# Substitutions in a minibinder against the YjbQ RCK C-terminal domain

The target is the RCK C-terminal domain of YjbQ, a putative Na(+)/H(+) antiporter from Bacillus subtilis.

Target sequence: PGVMKLLTNQESSLYQINMENSKYDGVILREFPLTGDVIFVRIFRGVDSIVPHGDTRLKLGDRLIVTGSRGYVTDLKKTLEG

Starting binder sequence: METLPKKEAYEIGLMFIKYAEKETGKKYDAYKKALNNAFKSAKSDEEMMKKVSKIVTSIAKEAGVFQFQ

The predicted pose of the binder on its target:
Amino acid sequence: PGVMKLLTNQESSLYQINMENSKYDGVILREFPLTGDVIFVRIFRGVDSIVPHGDTRLKLGDRLIVTGSRGYVTDLKKTLEG
Amino acid sequence: METLPKKEAYEIGLMFIKYAEKETGKKYDAYKKALNNAFKSAKSDEEMMKKVSKIVTSIAKEAGVFQFQ
């Protein structure tokens, strides 16, 4: 089980996260507490989209595209979607 | 499990590669070719998403594009 979890961390995909948790509205990505291998690949915000960087702020209503392991992204999804 | 259409996943990967080019001043034509090949060969949206994930991860490491400190 633990060995399978470690091996699964090597199987990454793209995941969508809808930023619905108002607690994190305006939080700067660089300051967001991430544990694990996650890259924010794209943010869709209304008619705009960007490749985010460390100074980018999360905003309520963002559709976030991330890459990382399924387990870690699932936890991140719970946090950001409320 | 939510999936992205193959075309959307392709566009996401391409924009990330172009961002890496702007940040580094380098050309990443090999990664663009890998992305095009992934689009042609992937047989499902899910397969494309996994291929794009690998490409994005690889170029992020090579280019040093970090979103964390």
């Amino acid at each position: 089980p633990g060995v399978m979890k470690l091996l699964t961390n090597q199987e990454s995909s793209l995941y969508q996260i809808n930023m619905e948790n108002s607690k994190y509205d305006g939080v700067i990505l660089r300051e967001f507490p991430l544990t694990g291998d996650v890259i924010f690949v794209r943010i869709f915000r209304g008619v705009d989209s960007i490749v985010p960087h460390g100074d980018t702020r999360l905003k309520l209503g963002d559709r976030l595209i991330v890459t990382g392991s399924r387990g870690y992204v699932t936890d991140l999804k719970k946090t950001l979607e409320g | 499990m939510e999936t992205l259409p193959k075309k959307e996943a392709y566009e996401i990967g391409l924009m990330f590669i172009k961002y890496a080019e702007k940040e580094t001043g380098k050309k990443y034509d090999a990664y663009k070719k890998a992305l095009n090949n992934a689009f042609k060969s992937a047989k499902s949206d899910e397969e494309m998403m996994k291929k794009v994930s690998k490409i994005v991860t690889s170029i992020a490491k090579e280019a040093g594009v970090f979103q964390f400190q």

All structures and binding changes here are computational predictions, unconfirmed by measurement.

## Round 1: I12Y/Q67L

The starting binder is the first template, meaning the best design so far. Its I12, in helix 1, rests against target V41, F44 and I65. Its loop residue Q67 hydrogen-bonds to the backbone of target F40 and P52 and touches F40 and H53. With I12Y/Q67L installed, the design is predicted to be a far inferior binder, and the template stays.

Y12 keeps target F44 and I65 but loses V41, while L67, whose side chain cannot hydrogen-bond, lies against target I39. Binder L4, E8 and F16 also lose their contacts with target Q16, R63 and V51, respectively. This round alone cannot divide the blame between the substitutions.

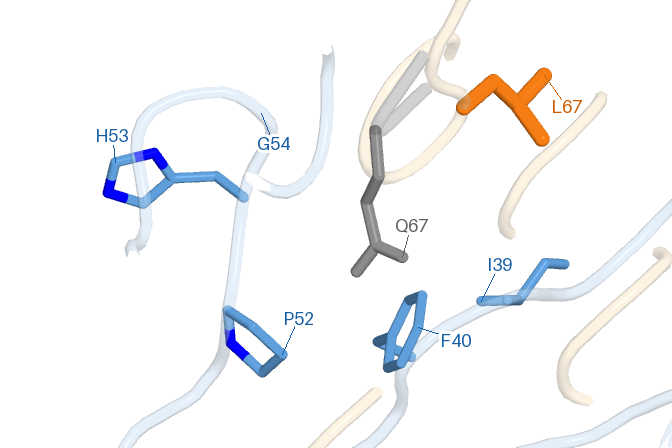
Q67L near target I39, F40, P52 and H53, with the old side chain in gray, the new one in orange and target residues in blue. Here and below, any dashes link polar atoms that lie close in one sampled model; the discussion ignores those that don't recur across predictions.

## Round 2: I12Y

Tyrosine again replaces the isoleucine beside target V41, F44 and I65, now on its own. With I12Y, the modelled binder appears to bind the target far less tightly and is set aside.

Y12 again misses target V41, and the salt bridge from binder E8 to target R63 disappears, as does binder L4's contact with target Q16. The ring is probably too bulky for this spot and shifts helix 1.

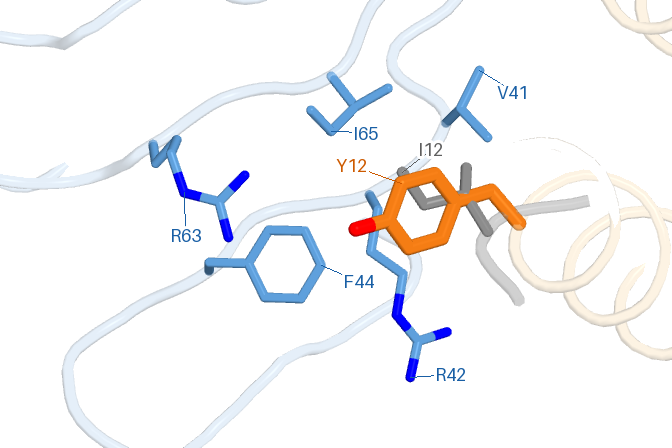
I12Y among target V41, R42, F44, R63 and I65.

## Round 3: E8R

Binder E8, in helix 1, forms a salt bridge with target R63. With the template as the baseline, E8R lowers predicted affinity, so glutamate stays.

R8 finds no stable partner, and binder L4 loses target Q16. The likely cause is charge reversal, which replaces an attractive pair with two positive side chains.

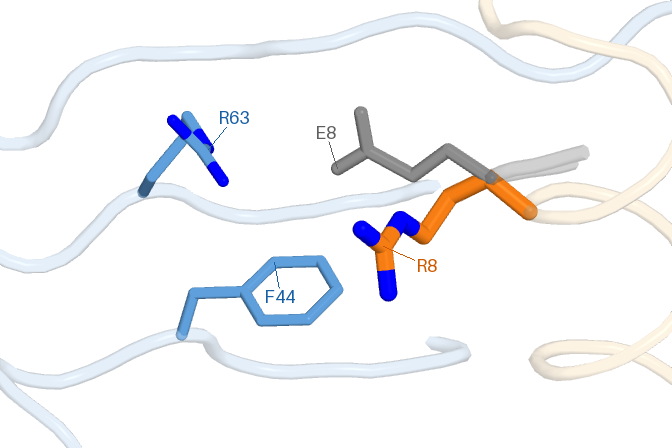
E8R beside target F44 and R63.

## Round 4: I12T

Threonine, smaller and more polar, replaces binder I12 against target V41, F44 and I65. I12T is predicted to render the binder more potent at binding the target, and this design becomes the template.

T12 sits against target V41 and R42 and hydrogen-bonds to R42. Binder E8 now reaches target F44, binder M15 reaches target I50, and binder T3 makes a backbone hydrogen bond to target Q16. Threonine keeps isoleucine's branched shape with less bulk and adds a hydroxyl, which plausibly lets the helix settle where tyrosine crowds it.

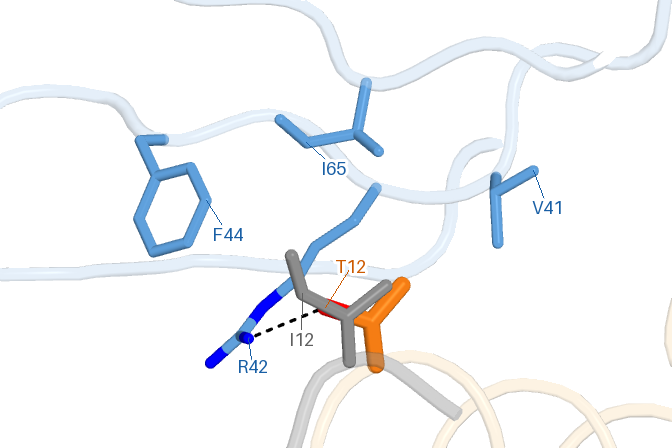
I12T with target V41, R42, F44 and I65.

## Round 5: F66G

Binder F66, in the C-terminal loop, has no lasting contact with the target. The computed binding verdict for F66G is an improvement, and it joins I12T in the template.

G66 only grazes target I39 and F40, but contacts change elsewhere. Binder F68 gains target H53 and G54, and binder K50 forms a salt bridge with target E11, while binder Q67 releases target F40 and binder V56 releases target I39. Glycine's flexible backbone may let the tail lie more comfortably.

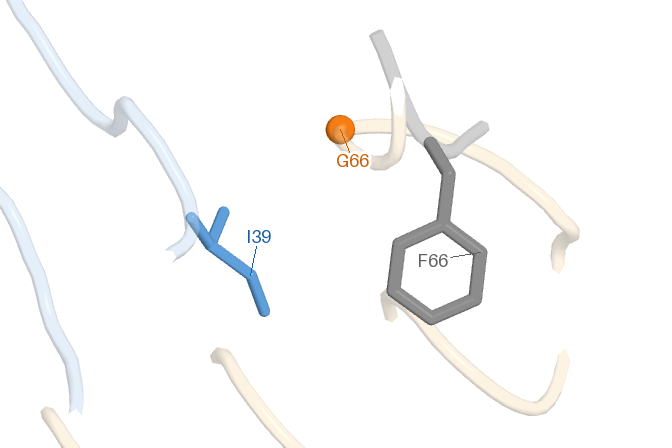
F66G near target I39.

## Round 6: L4I/Q67D

In the template, L4 of the N-terminal loop touches target Q16 and I65, while Q67 no longer has a regular partner. With L4I/Q67D installed, the design is expected to prove a superior binder, and both substitutions are carried forward.

I4 nestles against target L14, Y15 and I65, and D67 remains unengaged. Binder M1 gains target V73, T74 and K77, although hydrogen bonds from binder T3 and S53 to target Q16 and T67 are lost. Repacking of the N-terminus could contribute, but neither substitution can be credited individually.

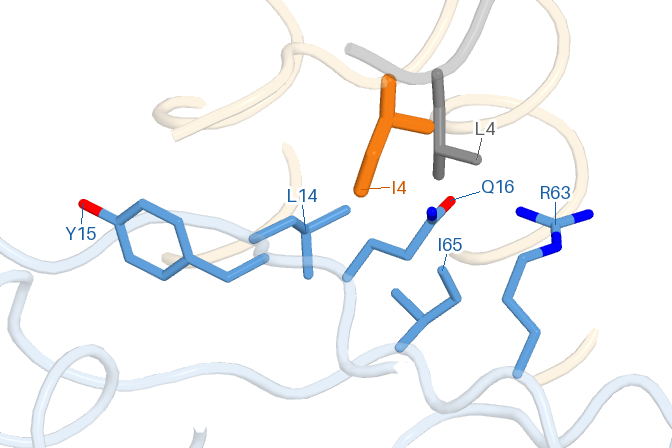
L4I among target L14, Y15, Q16 and I65.

## Round 7: I4T

Binder I4, against target L14, Y15 and I65, becomes threonine. With I4T, the binder is predicted to hold the target about as tightly, and the template keeps isoleucine.

T4 makes no persistent contact, and binder M1 loses target Y15, V73 and T74. The contacts do not explain the tie, which cautions against attributing the previous gain to N-terminal packing.

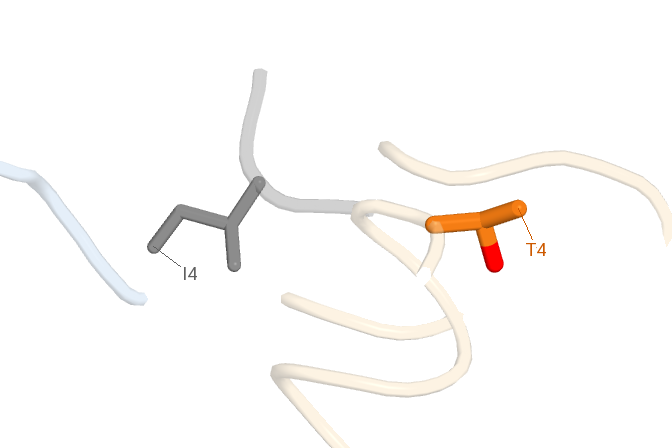
I4T, with the old binder laid onto the new pose and no target residue near enough to draw.

## Round 8: A9F

Binder A9, in helix 1, just brushes target L14. Relative to the template, A9F lowers computed affinity and is dropped.

F9 presses on target L14, and binder S53 gains contacts with target S12 and L14. Meanwhile binder M1 leaves target V73, T74 and K77 for Q16. The large ring may force its surroundings into a less favorable fit.

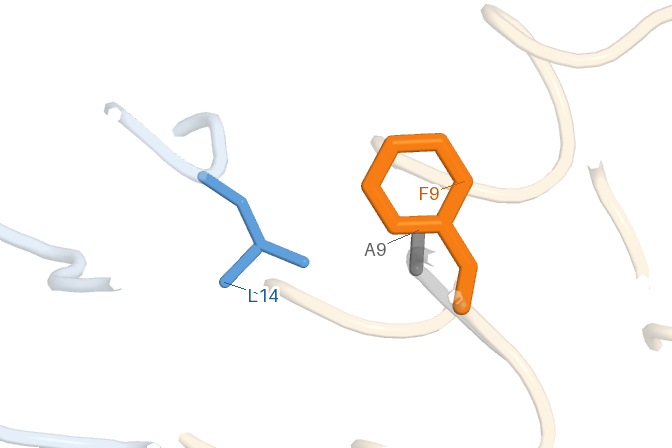
A9F beside target L14.

## Round 9: V52L

Binder V52 meets target L14 from helix 3. V52L is predicted to render the binder less potent at binding, so valine stays.

L52 still touches target L14, and binder S53 regains its hydrogen bond to target T67. However, binder V56 loses T67 and binder I4 loses target Y15. As in round 8, extra bulk near target L14 seems to disturb packing elsewhere.

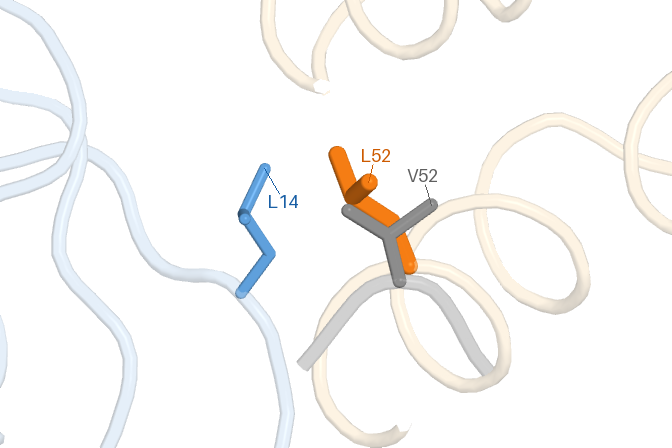
V52L beside target L14.

## Round 10: M15E

Binder M15, in helix 1, lies across target R42, I50 and V51. The predicted binding verdict for M15E is roughly steady, and the template is unchanged.

E15 only skims target R42 and V51. Either the methionine's packing contributes little, or attraction between glutamate and the arginine offsets its loss, though no salt bridge appears.

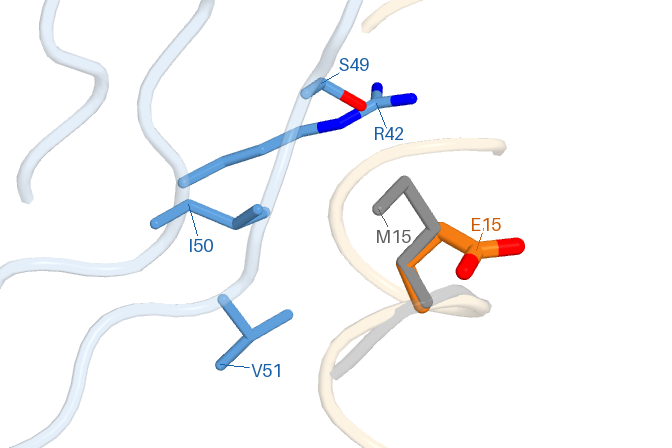
M15E with target R42, S49, I50 and V51.

## Round 11: M49R

Binder M49, in helix 3, also leans on target L14. With M49R installed, the design is expected to be a roughly equivalent binder, and methionine is retained.

R49 still contacts target L14, and binder E2 picks up target Q16. The hydrocarbon stretch of arginine probably stands in for methionine.

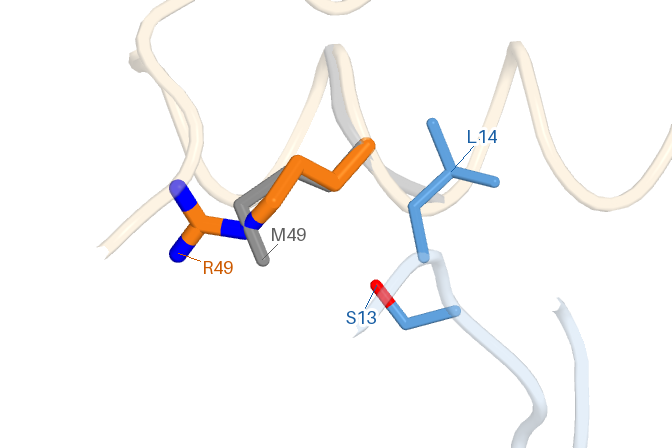
M49R near target S13 and L14.

## Round 12: Y19L

Binder Y19, in helix 1, rests on target V51. With Y19L, the modelled binder appears to bind less tightly, so tyrosine stays.

L19 touches the same valine, so the partner alone does not explain the decline. A broad, flat ring may cover this surface better than a branched side chain.

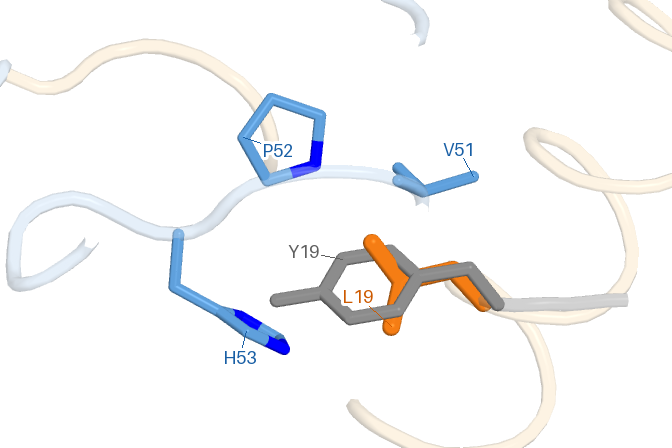
Y19L with target V51, P52 and H53.

## Round 13: E11Q

The binder's E11, in helix 1, makes only glancing contact with target R42. Against the template, E11Q keeps predicted affinity near baseline and is not adopted.

Q11 touches target R42 just as lightly. A negative charge so loosely associated with an arginine apparently adds little.

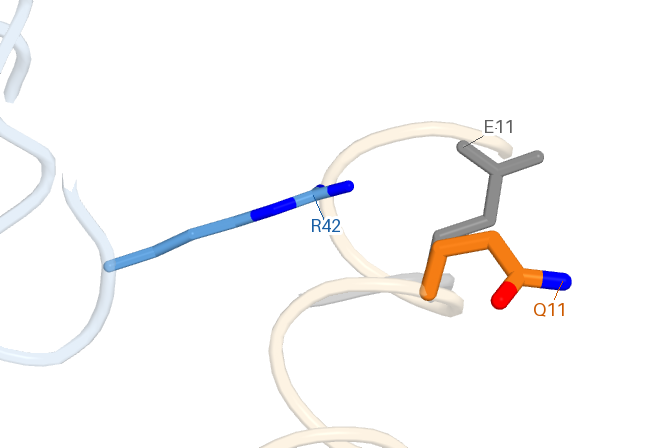
Binder E11Q near target R42.

## Round 14: F68W

Binder F68, in the C-terminal loop, contacts target L29, R30, F40, H53 and G54. F68W is predicted to leave the binder neither clearly more nor less potent at binding, and the template stands.

W68 keeps the same partners. The site seems to have room for a larger ring without rewarding it.

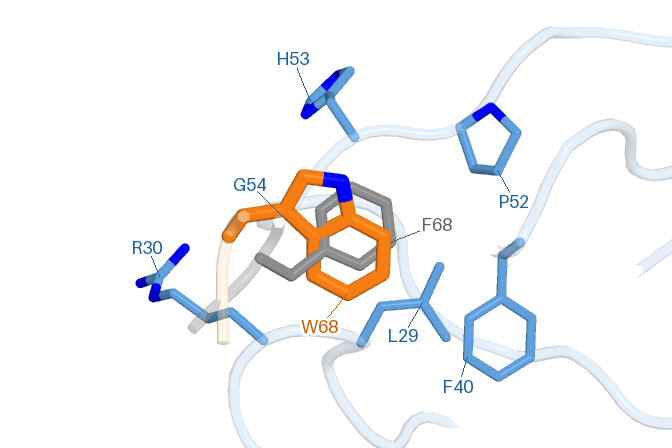
F68W among target L29, R30, F40, H53 and G54.

## Round 15: M15E/F68N

Polar residues replace both binder M15, which covers target R42, I50 and V51, and binder F68, which meets target L29, R30, F40, H53 and G54. The computed binding verdict for M15E/F68N is about steady, and neither is carried forward.

E15 grazes target R42 and V51, and N68 scarcely reaches target V38. The tie is hard to explain from so much lost packing, and it suggests that neither hydrophobic side chain is essential.

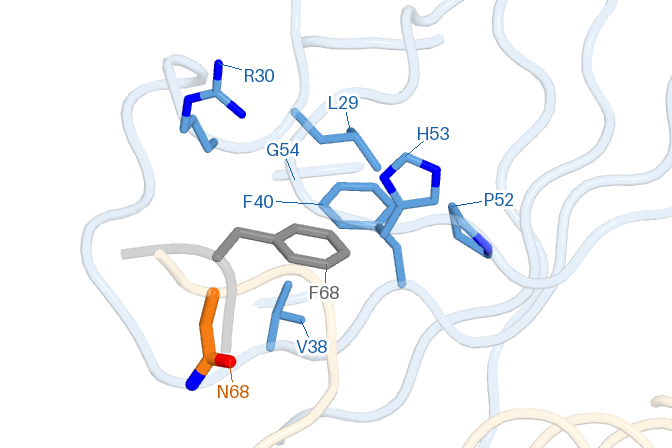
F68N with target L29, R30, V38, F40 and H53.

## Round 16: Y19I

Isoleucine replaces binder Y19 at its contact with target V51. With Y19I installed, the design is predicted to be an inferior binder and is set aside.

I19 still meets target V51, while binder F68 loses target R30. Leucine and isoleucine both fall short here, suggesting that tyrosine's ring, reach or hydroxyl supplies something beyond simple hydrophobic contact.

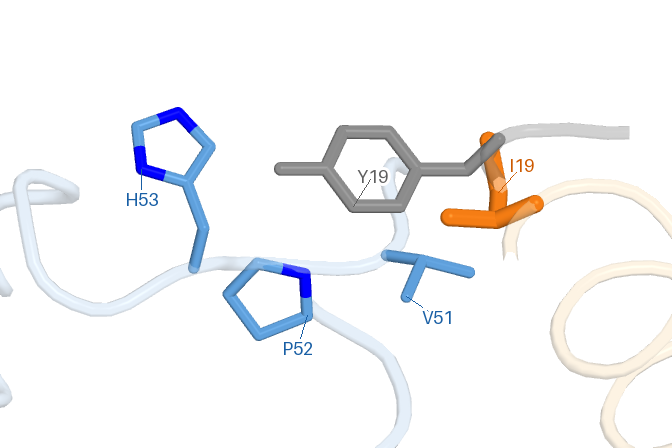
Y19I with target V51, P52 and H53.

## Round 17: F68L

Leucine replaces the ring of binder F68 against target L29, R30, F40, H53 and G54. With F68L, the binder is computed to bind about as tightly, and the template keeps phenylalanine.

L68 retains only target L29 and F40. Together with the tryptophan and asparagine variants, this implies that the position matters less than its contacts suggest.

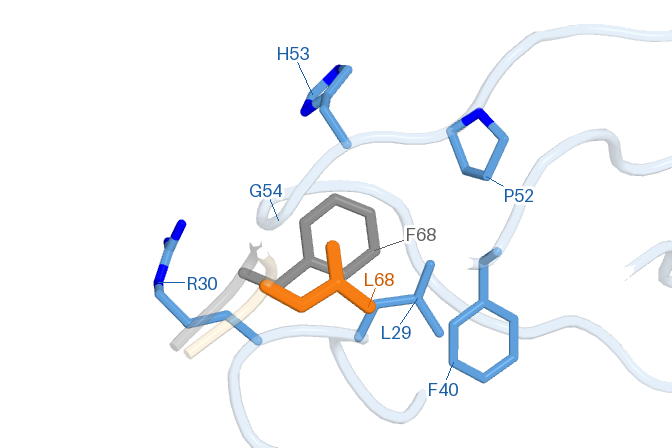
F68L among target L29, R30, F40, H53 and G54.

## The resulting design

The best design is the template from round 6, carrying L4I/I12T/F66G/Q67D. It is predicted to bind far better than the starting binder, and its interface is modelled with confidence.

Final binder sequence: METIPKKEAYETGLMFIKYAEKETGKKYDAYKKALNNAFKSAKSDEEMMKKVSKIVTSIAKEAGVGDFQ

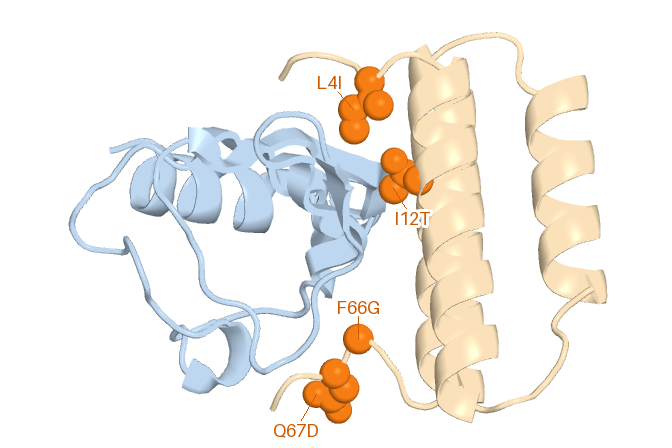
The whole final complex, with the target in pale blue, the binder in pale orange and side chains that differ from the start as orange spheres.

## What this target wants from a binder

The predictions favor a binder whose helix 1 fits closely against the target's strands. Binder position 12 does best with threonine, small and able to hydrogen-bond to target R42. Position 8 favors glutamate opposite target R63, and position 19 favors tyrosine over target V51. Binder F16 and V56 add hydrophobic contacts around target I39 and V41, though neither is varied here.

Near target L14, the predictions favor keeping binder A9 and V52 small. In the binder's loops they favor glycine at 66 and the combination of I4 with D67. Binder positions 4, 11, 15, 49 and 68 tolerate the alternatives tried on the final template, even when contacts vanish.

The substitutions to avoid, by these predictions, are a bulky ring at binder position 12 above all, then a positive charge at 8, added bulk at 9 or 52, and a branched aliphatic side chain at 19.